The target is a winged helix-turn-helix transcriptional regulator from Bacteroides.

Target sequence, possibly a single domain of the protein: MFTVIFKRGISIKNDTVNDTVNSKEQEVLNIIKQYPGLNSSKIAGLIGKSVPTAKRYLNSLVKLGLIEFRGAQKTGGYYLV

Starting binder, a nanobody, numbered sequentially along the chain: QVKLEESGGGLVQAGGSLRLSCAASGRIDSIFNIGWFRQTPGKERELVAAIILDNDRTHYADSVKGRFTISRDNAKSTVYLQMNSLKPEDTAVYYCAAWDDTREEYYWGPGTQVTVSS

Modelled complex:
């Protein structure tokens, strides 16, 4: 669980996210907001990238405290924090 | 394997509309989404829109949101891209693509040219 919102000036809900993430990372955030619980493979298919590329974006967003993975590897997925 | 065949491309004036069709046949049980990509010379293909086959939910690139609509027919064999308020920057080869979630790879159609004149 990450406490990100006010300490870092980052909000998934506003334009500050656009200032701290690149355009593809922002696209991934938008997908997770709209479709919580997708795994990395499904996200790759929605953004038109390889799975390793999608994982790179997802890992960056996790390090920023914006998303987290929940559940088992095969049945779980990504959620906004 | 899934097989994809696009149709509906052509020449259209700015502000006009065009509807692309993608007929999907073959094995689709491992296909998570079908979408449309576009490519201009010298640039990488970019995703335009996608539809998730299990629930028909949709995703759009920011550049087309509000102007383009992706949908499926009732038989679930054809995916459409309705393109409205077309701009010259929409000129590209448009490809239908299916994401195989099990193999983690795309299957591509041959592409159809869309040209928007000013």
């Amino acid at each position: 669980m990450f406490t990100v919102i006010f300490k870092r000036g980052i909000s998934i809900k506003n334009d500050t996210v656009n200032d701290t993430v690149n355009s593809k990372e922002q696209e991934v955030l938008n997908i997770i907001k709209q479709y919580p619980g997708l795994n990395s493979s499904k996200i790759a298919g929605l953004i038109g990238k390889s799975v390793p590329t999608a994982k790179r974006y997802l890992n960056s967003l996790v390090k920023l405290g914006l998303i987290e993975f929940r559940g088992a590897q095969k049945t779980g997925g990504y959620y906004l924090v | 394997q899934v097989k994809l065949e696009e149709s509906g491309g052509g020449l259209v004036q700015a502000g006009g509309s065009l509807r692309l069709s993608c007929a999907a046949s073959g094995r689709i049980d491992s296909i998570f989404n079908i979408g449309w990509f576009r490519q201009t010379p010298g640039k990488e293909r970019e995703l335009v829109a996608a539809i998730i086959l299990d629930n028909d939910r949709t995703h759009y690139a920011d550049s087309v949101k509000g102007r383009f609509t992706i949908s499926r027919d009732n038989a679930k064999s054809t995916v459409y891209l309705q393109m409205n308020s077309l701009k010259p920057e929409d000129t590209a080869v448009y490809y239908c693509a299916a994401w195989d979630d099990t193999r983690e790879e795309y299957y591509w159609g041959p592409g159809t040219q869309v040209t928007v004149s000013s």

The structures and effects on binding described here are presumably reasonable estimates from a structure prediction model, and none has been measured.

## Trial 1: Phe32 to glutamate

The starting nanobody is the first parent. This trial puts glutamate in place of Phe32, a CDR1 residue whose ring rests against the target's Lys42 and Leu46. The modelled interface deteriorates sharply, and the variant cannot be placed reliably on the target. Glutamate could in principle pair with the lysine, but that apparently does not repay the loss of a nonpolar cover for the leucine.

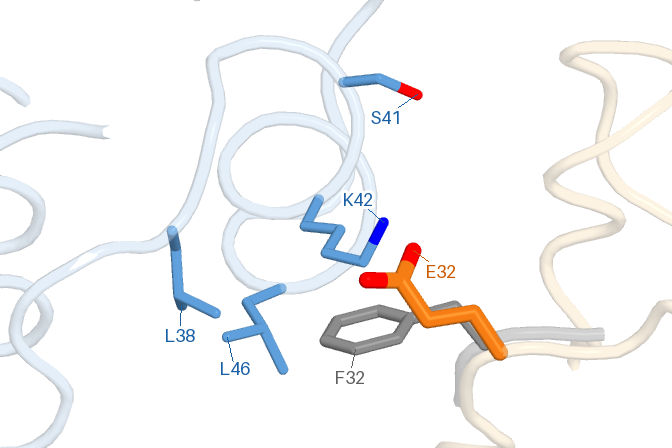
Glutamate (orange) in place of Phe32 (gray), overlaid on the parent's pose, with the target's Leu38, Ser41, Lys42 and Leu46 in blue. In every panel, a dashed line is a polar contact in that particular model; the text counts only contacts that most of the models share.

## Trial 2: Phe32 to alanine

Alanine in place of Phe32 reduces the side chain facing the target's Lys42 and Leu46 to a methyl group. Again the modelled interface deteriorates greatly, with no dependable binding arrangement. Since alanine brings no charge, the loss of the ring itself seems enough to do the damage.

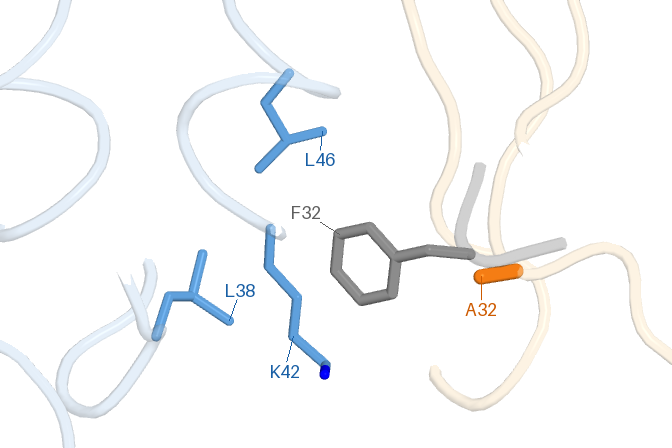
Alanine in place of Phe32, overlaid on the parent's pose, with the target's Leu38, Lys42 and Leu46.

## Trial 3: Tyr106 to lysine

In CDR3, lysine goes in place of Tyr106, which lies against the target's Gly48 and hydrogen-bonds to the backbone of Ala44, Gly45 and Gly48. A large deterioration of the modelled interface follows, leaving the binder's position uncertain. Glycines expose the backbone, and a flat ring probably fits that surface better than a flexible, charged chain does.

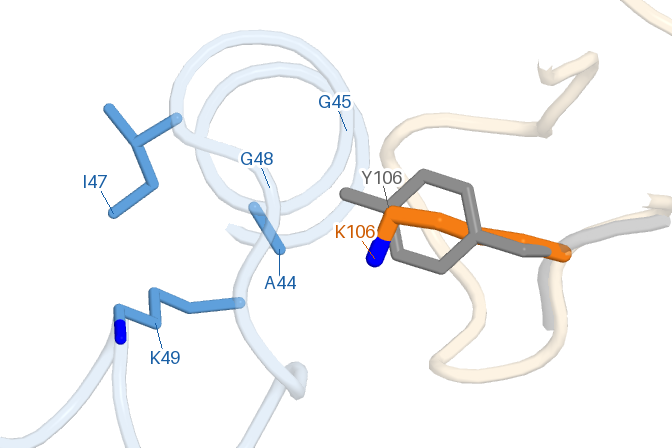
Lysine in place of Tyr106, overlaid on the parent's pose, with the target's Ala44, Gly45, Ile47, Gly48 and Lys49.

## Trial 4: Ile52 to phenylalanine

This trial places phenylalanine in place of Ile52, a CDR2 residue in contact with the target's Tyr35 and Leu46. The modelled interface deteriorates markedly, and no trustworthy complex emerges. Both side chains are hydrophobic, so the likely problem is size or shape: the ring may not fit the space that isoleucine fills.

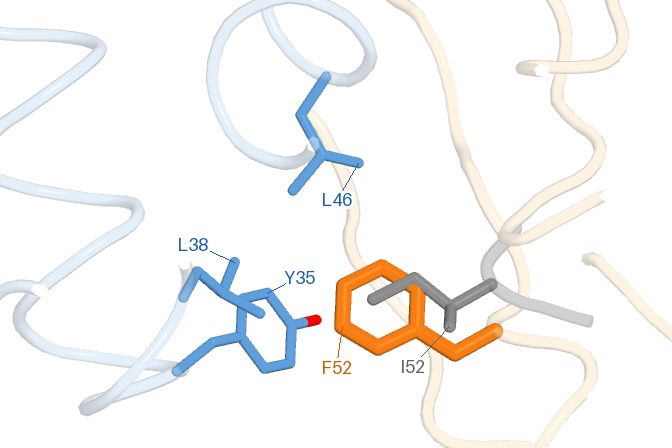
Phenylalanine in place of Ile52, with the target's Tyr35, Leu38 and Leu46.

## Trial 5: Ile52 to lysine

Lysine in place of Ile52 offers a longer, positively charged side chain where isoleucine meets the target's Tyr35 and Leu46. Here too the modelled interface deteriorates severely, and the docking is unreliable. A charge among these largely nonpolar neighbours would probably lose water without gaining a partner.

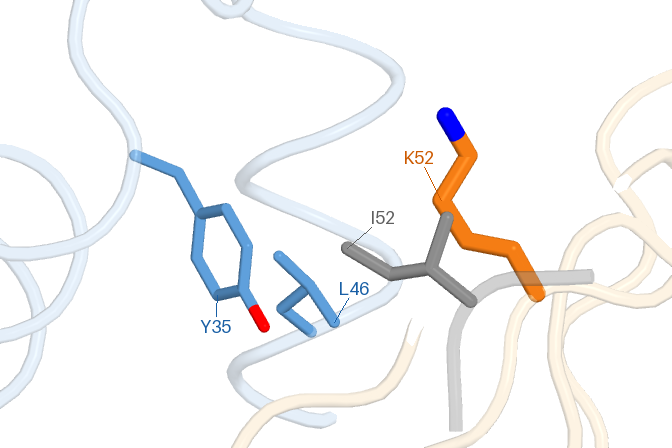
Lysine in place of Ile52, with the target's Tyr35 and Leu46.

## Trial 6: His59 to phenylalanine

Further along CDR2, phenylalanine goes in place of His59, which hydrogen-bonds to the target's Glu27 and touches Ile31. The modelled interface improves, and this variant becomes the parent.

Phe59 gives up the hydrogen bond but keeps the contact with Ile31 and also reaches the target's Gln34, Tyr35 and Leu46. A nonpolar ring plausibly gains more from this mostly hydrophobic patch than histidine gained from its polar bond. Elsewhere, the binder's Phe37, Trp99 and Asp101 pick up contacts with the target's Ile47, Ser41 and Lys42, respectively. The binder's Trp99 loses touch with the target's Ala44, and Tyr106 loses its bond to the target's Gly45.

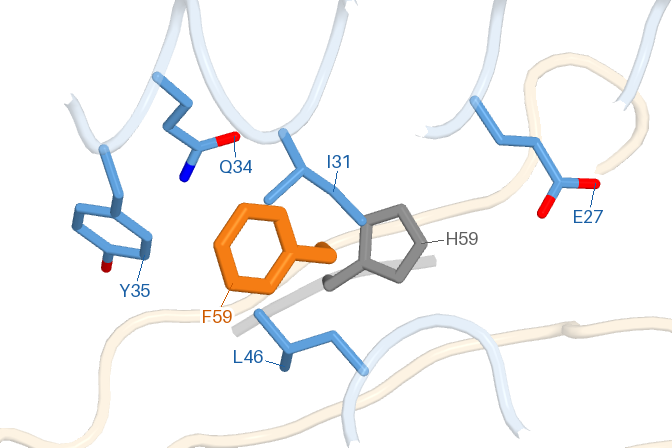
Phenylalanine in place of His59, with the target's Glu27, Ile31, Gln34, Tyr35 and Leu46.

## Trial 7: Tyr106 to glutamate

Next comes glutamate in place of Tyr106. In the new parent, this tyrosine lies against the target's Gly45, Gly48 and Lys49 and hydrogen-bonds to the backbone of Ala44, Gly48 and Lys49. The modelled interface deteriorates badly, with no credible placement of the binder. Despite the nearby lysine, glutamate may be a poor match because it has no ring and cannot donate hydrogen bonds to backbone carbonyls.

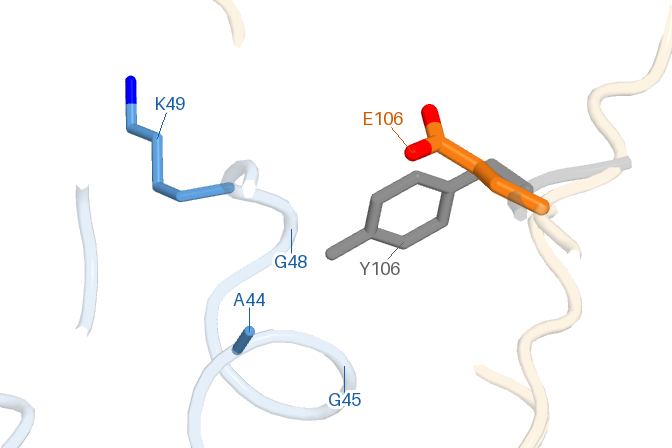
Glutamate in place of Tyr106, overlaid on the parent's pose, with the target's Ala44, Gly45, Gly48 and Lys49.

## Trial 8: Ile52 to glutamine

Glutamine in place of Ile52 brings a neutral, polar group to the contact with the target's Tyr35 and Leu46. The result is a steep deterioration of the modelled interface and an unresolved binding mode. Taken with phenylalanine and lysine, this suggests that the position needs both the compact shape and the nonpolar character of isoleucine.

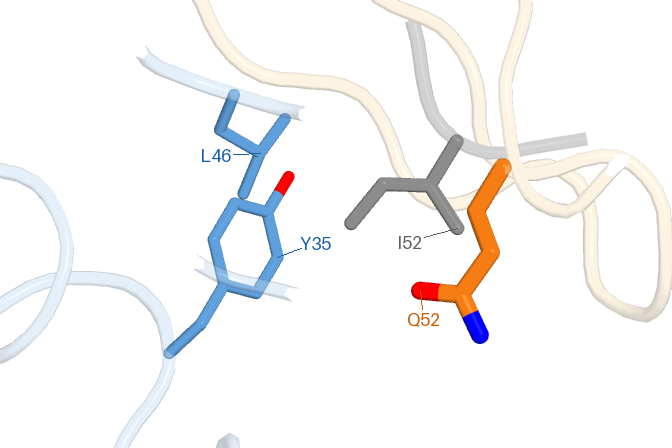
Glutamine in place of Ile52, with the target's Tyr35 and Leu46.

## Trial 9: Glu104 to arginine

Arginine in place of Glu104 reverses the charge of a CDR3 residue that hydrogen-bonds to the target's Ser41 and touches Val51. The modelled interface is essentially unchanged, so the parent is kept.

Arg104 still touches Val51 but loses the hydrogen bond. The binder's Arg45 and Tyr60 gain backbone hydrogen bonds to the target's Lys24 and Gln34, while its Trp99 and Asp101 fit less closely against the target's Ser41 and Lys42. Charge seems to matter little here, perhaps because either side chain can lay its carbon stem against the valine.

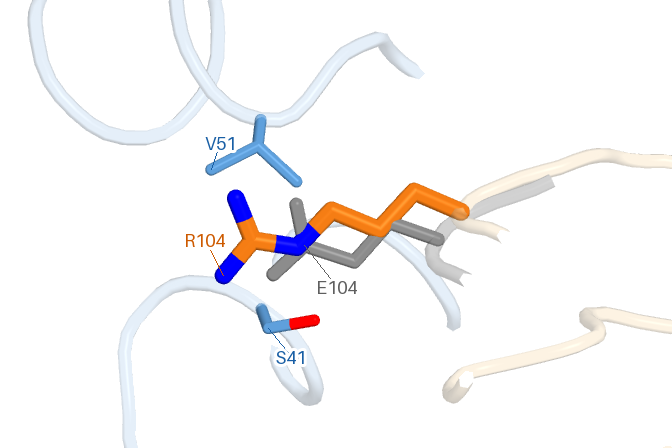
Arginine in place of Glu104, with the target's Ser41 and Val51.

## Trial 10: Tyr106 to arginine

This trial tries arginine in place of Tyr106, which covers the target's Gly45, Gly48 and Lys49 and bonds to the nearby backbone. The modelled interface deteriorates heavily, and the complex is poorly defined. Arginine is a good hydrogen-bond donor, so that ability alone appears insufficient. Like lysine and glutamate, it is flexible and charged.

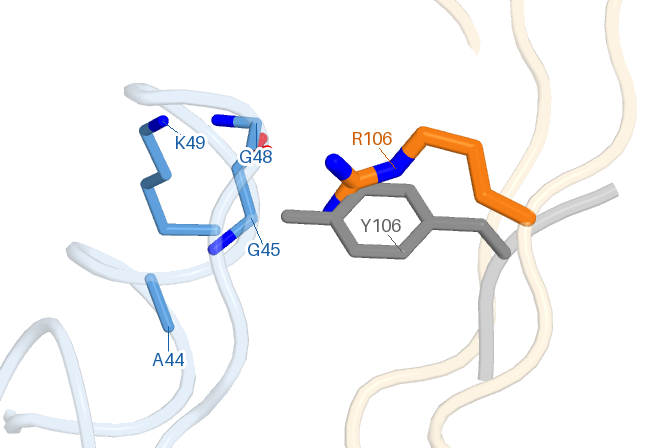
Arginine in place of Tyr106, with the target's Ala44, Gly45, Gly48 and Lys49.

## Trial 11: Asn33 to isoleucine

In CDR1, isoleucine goes in place of Asn33, which hydrogen-bonds to the backbone of the target's Gly45 and touches Leu46. The modelled interface deteriorates sharply, and the prediction does not settle on a reliable complex. Isoleucine cannot make that hydrogen bond, and its branch close to the main chain may be an awkward fit that offers nothing in return.

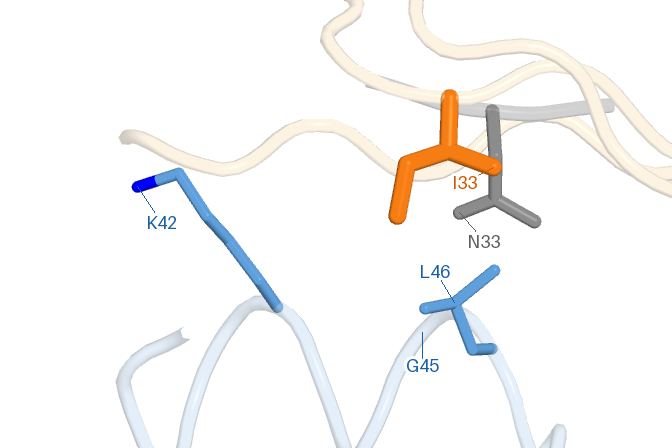
Isoleucine in place of Asn33, with the target's Lys42, Gly45 and Leu46.

## Trial 12: Phe32 to asparagine

With asparagine in place of Phe32, a small amide replaces the ring that meets the target's Lys42 and Leu46. The deterioration of the modelled interface is large, and the binder has no convincing position. Asparagine is probably too short and polar to cover the leucine and the lysine's carbon chain.

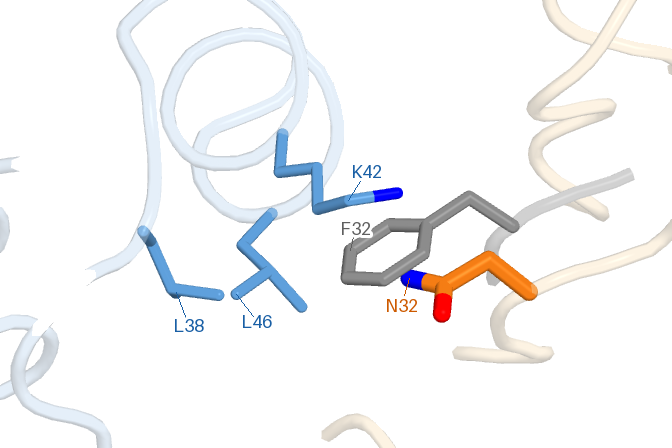
Asparagine in place of Phe32, with the target's Leu38, Lys42 and Leu46.

## Trial 13: Phe32 to isoleucine

Isoleucine in place of Phe32 keeps a hydrophobic side chain opposite the target's Lys42 and Leu46. The modelled interface deteriorates greatly, again without a reliable docking. Hydrophobicity alone does not seem to suffice, which points to the reach and flat face of the ring.

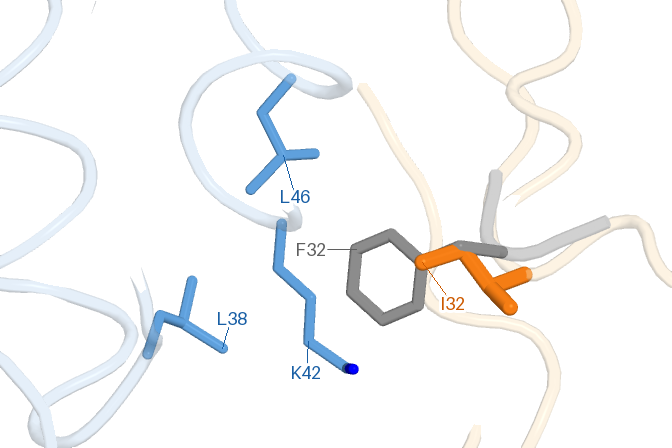
Isoleucine in place of Phe32, with the target's Leu38, Lys42 and Leu46.

## Trial 14: Tyr106 to histidine

Histidine goes in place of Tyr106, whose contacts are the target's Gly45, Gly48 and Lys49, with hydrogen bonds to the backbone of Ala44, Gly48 and Lys49. The modelled interface improves greatly. The new parent carries both Phe59 and His106.

His106 lies against the same residues but hydrogen-bonds to the backbone of Gly45 instead. Unlike the charged replacements, it retains an aromatic ring, and its smaller size may let the binder settle more closely. Consistent with such a shift, the binder's Leu47 now touches the target's Ile31 and makes a backbone hydrogen bond to Glu27, and the binder's Tyr60 makes one to the target's Gln34. In exchange, the binder's Asn33 loses its bond to the target's Gly45, and Asp101 fits less closely against the target's Lys42.

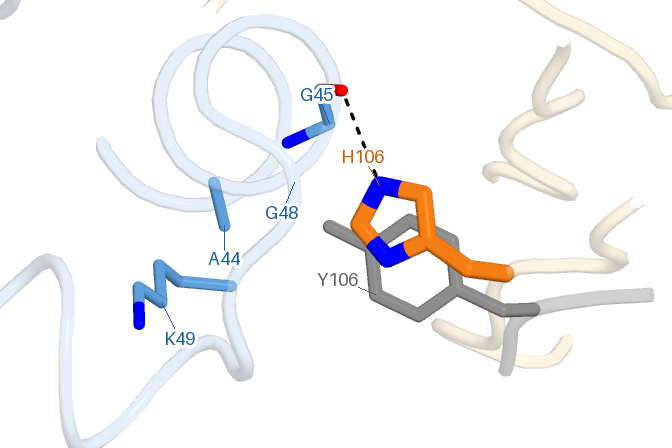
Histidine in place of Tyr106, with the target's Ala44, Gly45, Gly48 and Lys49.

## Trial 15: Asp56 to glycine

Glycine in place of Asp56 removes a CDR2 side chain that has no consistent contact with the target. The modelled interface holds about level, and the parent stays.

Gly56 makes no lasting contact either, which probably explains the indifference. Nearby, the binder's Phe59 trades the target's Asn30 for Tyr35 and Leu46, and the binder's Tyr60 adds a backbone hydrogen bond to Asn30, with no evident net benefit.

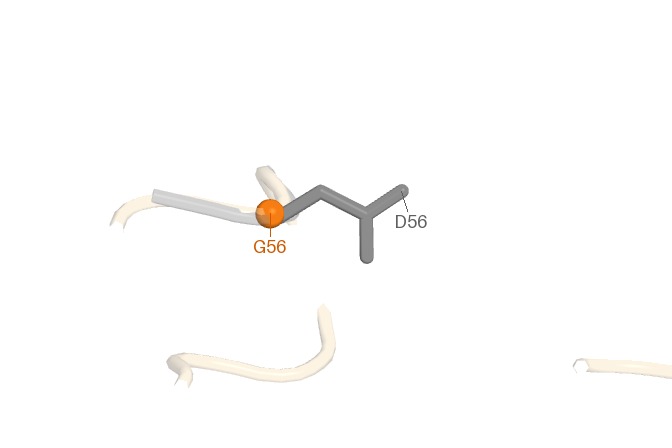
Glycine in place of Asp56, with no target residue close enough to be drawn.

## Trial 16: Asn33 to phenylalanine

This trial puts phenylalanine in place of Asn33, which in the current parent touches only the target's Leu46. The modelled interface improves, and Phe33 joins Phe59 and His106 in the parent.

The ring spans the target's Gly45 and Leu46, and the binder's Phe37 and Leu47 also close in on that leucine. The gain comes even though the binder's Asn55 loses a hydrogen bond to the target's Tyr35 and its Glu46 approaches the like-charged Glu27 of the target. A flat ring probably suits this surface better than branched isoleucine did. The parents also differ, however: isoleucine replaced an asparagine that still had its hydrogen bond.

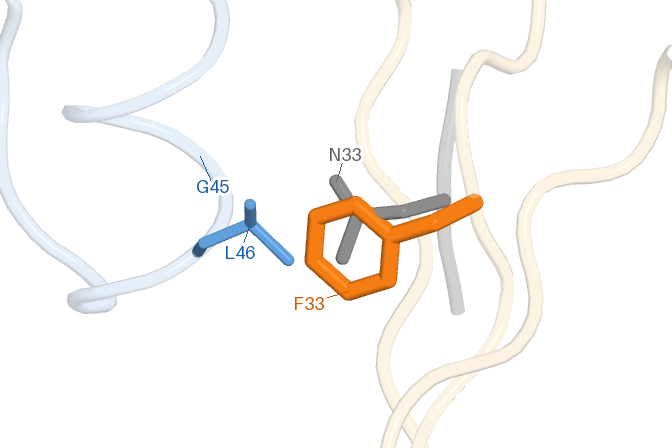
Phenylalanine in place of Asn33, with the target's Gly45 and Leu46.

## Trial 17: Phe32 to aspartate

Aspartate goes in place of Phe32, which still rests against the target's Lys42 and Leu46. The modelled interface deteriorates, and the substitution is dropped.

Asp32 forms a salt bridge with Lys42 but no longer reaches Leu46. The binder's Asp101 loses its own salt bridge to that lysine, so the charge pair has merely moved, and the binder's Phe59 loses contact with the target's Gln34. The setback is milder than earlier ones at this position, possibly because the improved parent holds its pose better.

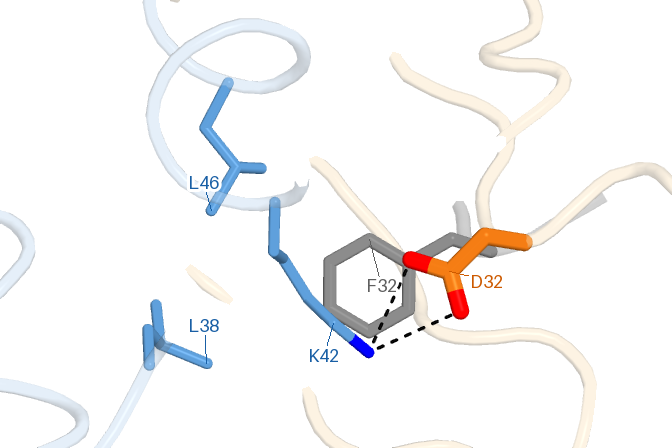
Aspartate in place of Phe32, with the target's Leu38, Lys42 and Leu46.

## Trial 18: Phe33 to glutamine

Glutamine in place of Phe33 puts an amide where the ring covers the target's Gly45 and Leu46. This brings a clear deterioration of the modelled interface, so Phe33 stays.

Gln33 touches both residues and adds a hydrogen bond to the Gly45 backbone, but the binder's Phe32 and Leu47 lose contact with the target's Leu46. The hydrophobic cluster around that leucine appears to be worth more than the added bond.

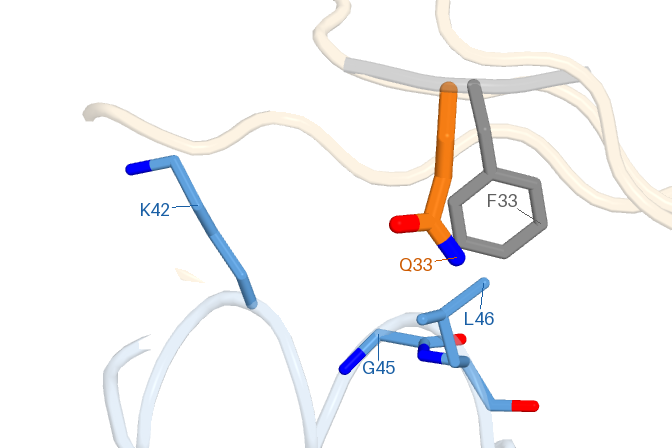
Glutamine in place of Phe33, with the target's Lys42, Gly45 and Leu46.

## Trial 19: Phe33 to histidine

Histidine in place of Phe33 sets a smaller, polar ring at the contact with the target's Gly45 and Leu46. The modelled interface deteriorates severely, and the parent is retained.

Like glutamine, His33 touches both residues and bonds to the Gly45 backbone, while the binder's Phe32 and Leu47 come away from the target's Leu46. This suggests that the ring here should be nonpolar. The contacts do not explain why histidine fares worse than glutamine.

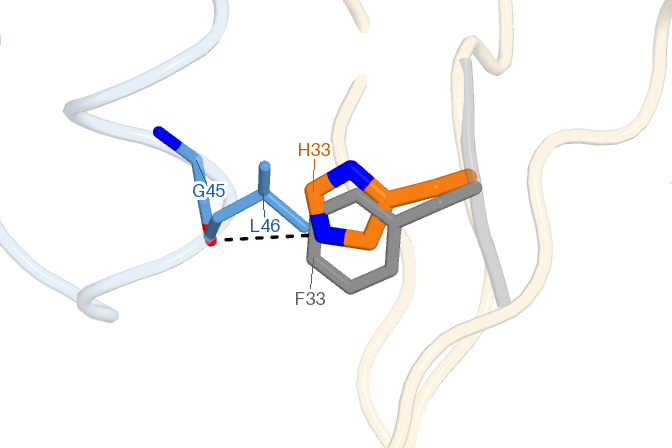
Histidine in place of Phe33, with the target's Gly45 and Leu46.

## The best design and what the target favors

The best design comes from trial 16, with phenylalanine in place of Asn33, phenylalanine in place of His59 and histidine in place of Tyr106. Its interface is confidently predicted and greatly improved over the starting model.

Its sequence: QVKLEESGGGLVQAGGSLRLSCAASGRIDSIFFIGWFRQTPGKERELVAAIILDNDRTFYADSVKGRFTISRDNAKSTVYLQMNSLKPEDTAVYYCAAWDDTREEHYWGPGTQVTVSS

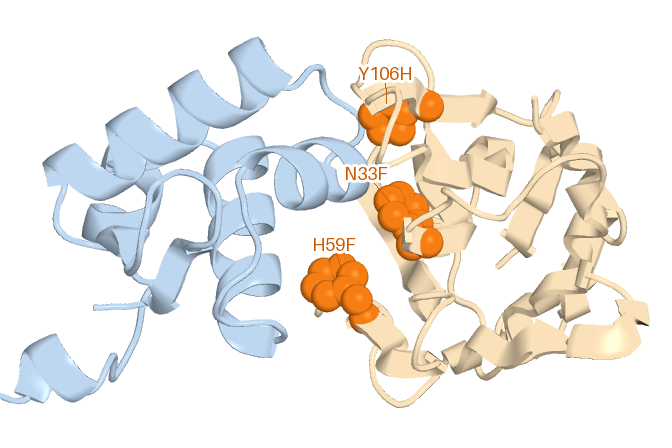
The whole final complex, with the target in pale blue, the binder in pale orange and the side chains that differ from the start as orange spheres.

The predictions favor a nonpolar enclosure for the target's Leu46, supplied by the binder's Phe32, Phe33, Phe37 and Leu47. At positions 32 and 33, phenylalanine outperforms every alternative tried. They also favor phenylalanine at binder position 59, against the target's Gln34 and Tyr35, and a small ring that can donate a hydrogen bond at position 106, over the target's Gly45, Gly48 and Lys49. The binder's Ile52 is best left alone: it makes no steady contact in the final model, but every replacement tried in earlier parents is very damaging.

The binder's Trp99 covers the target's Ser41, Ala44, Gly45 and Val51, while its Glu44 and Asp101 form salt bridges with the target's Lys49 and Lys42. None of these binder residues is varied, so their importance is inferred from contacts alone. Binder positions 56 and 104 tolerate the substitutions tried.

For predicted binding, avoid charged, flexible side chains at binder position 106, bulkier or polar ones at 52, and smaller or polar ones at 32 and 33. Above all, the predictions argue against giving up nonpolar contact with the target's Leu46 for an extra hydrogen bond or salt bridge.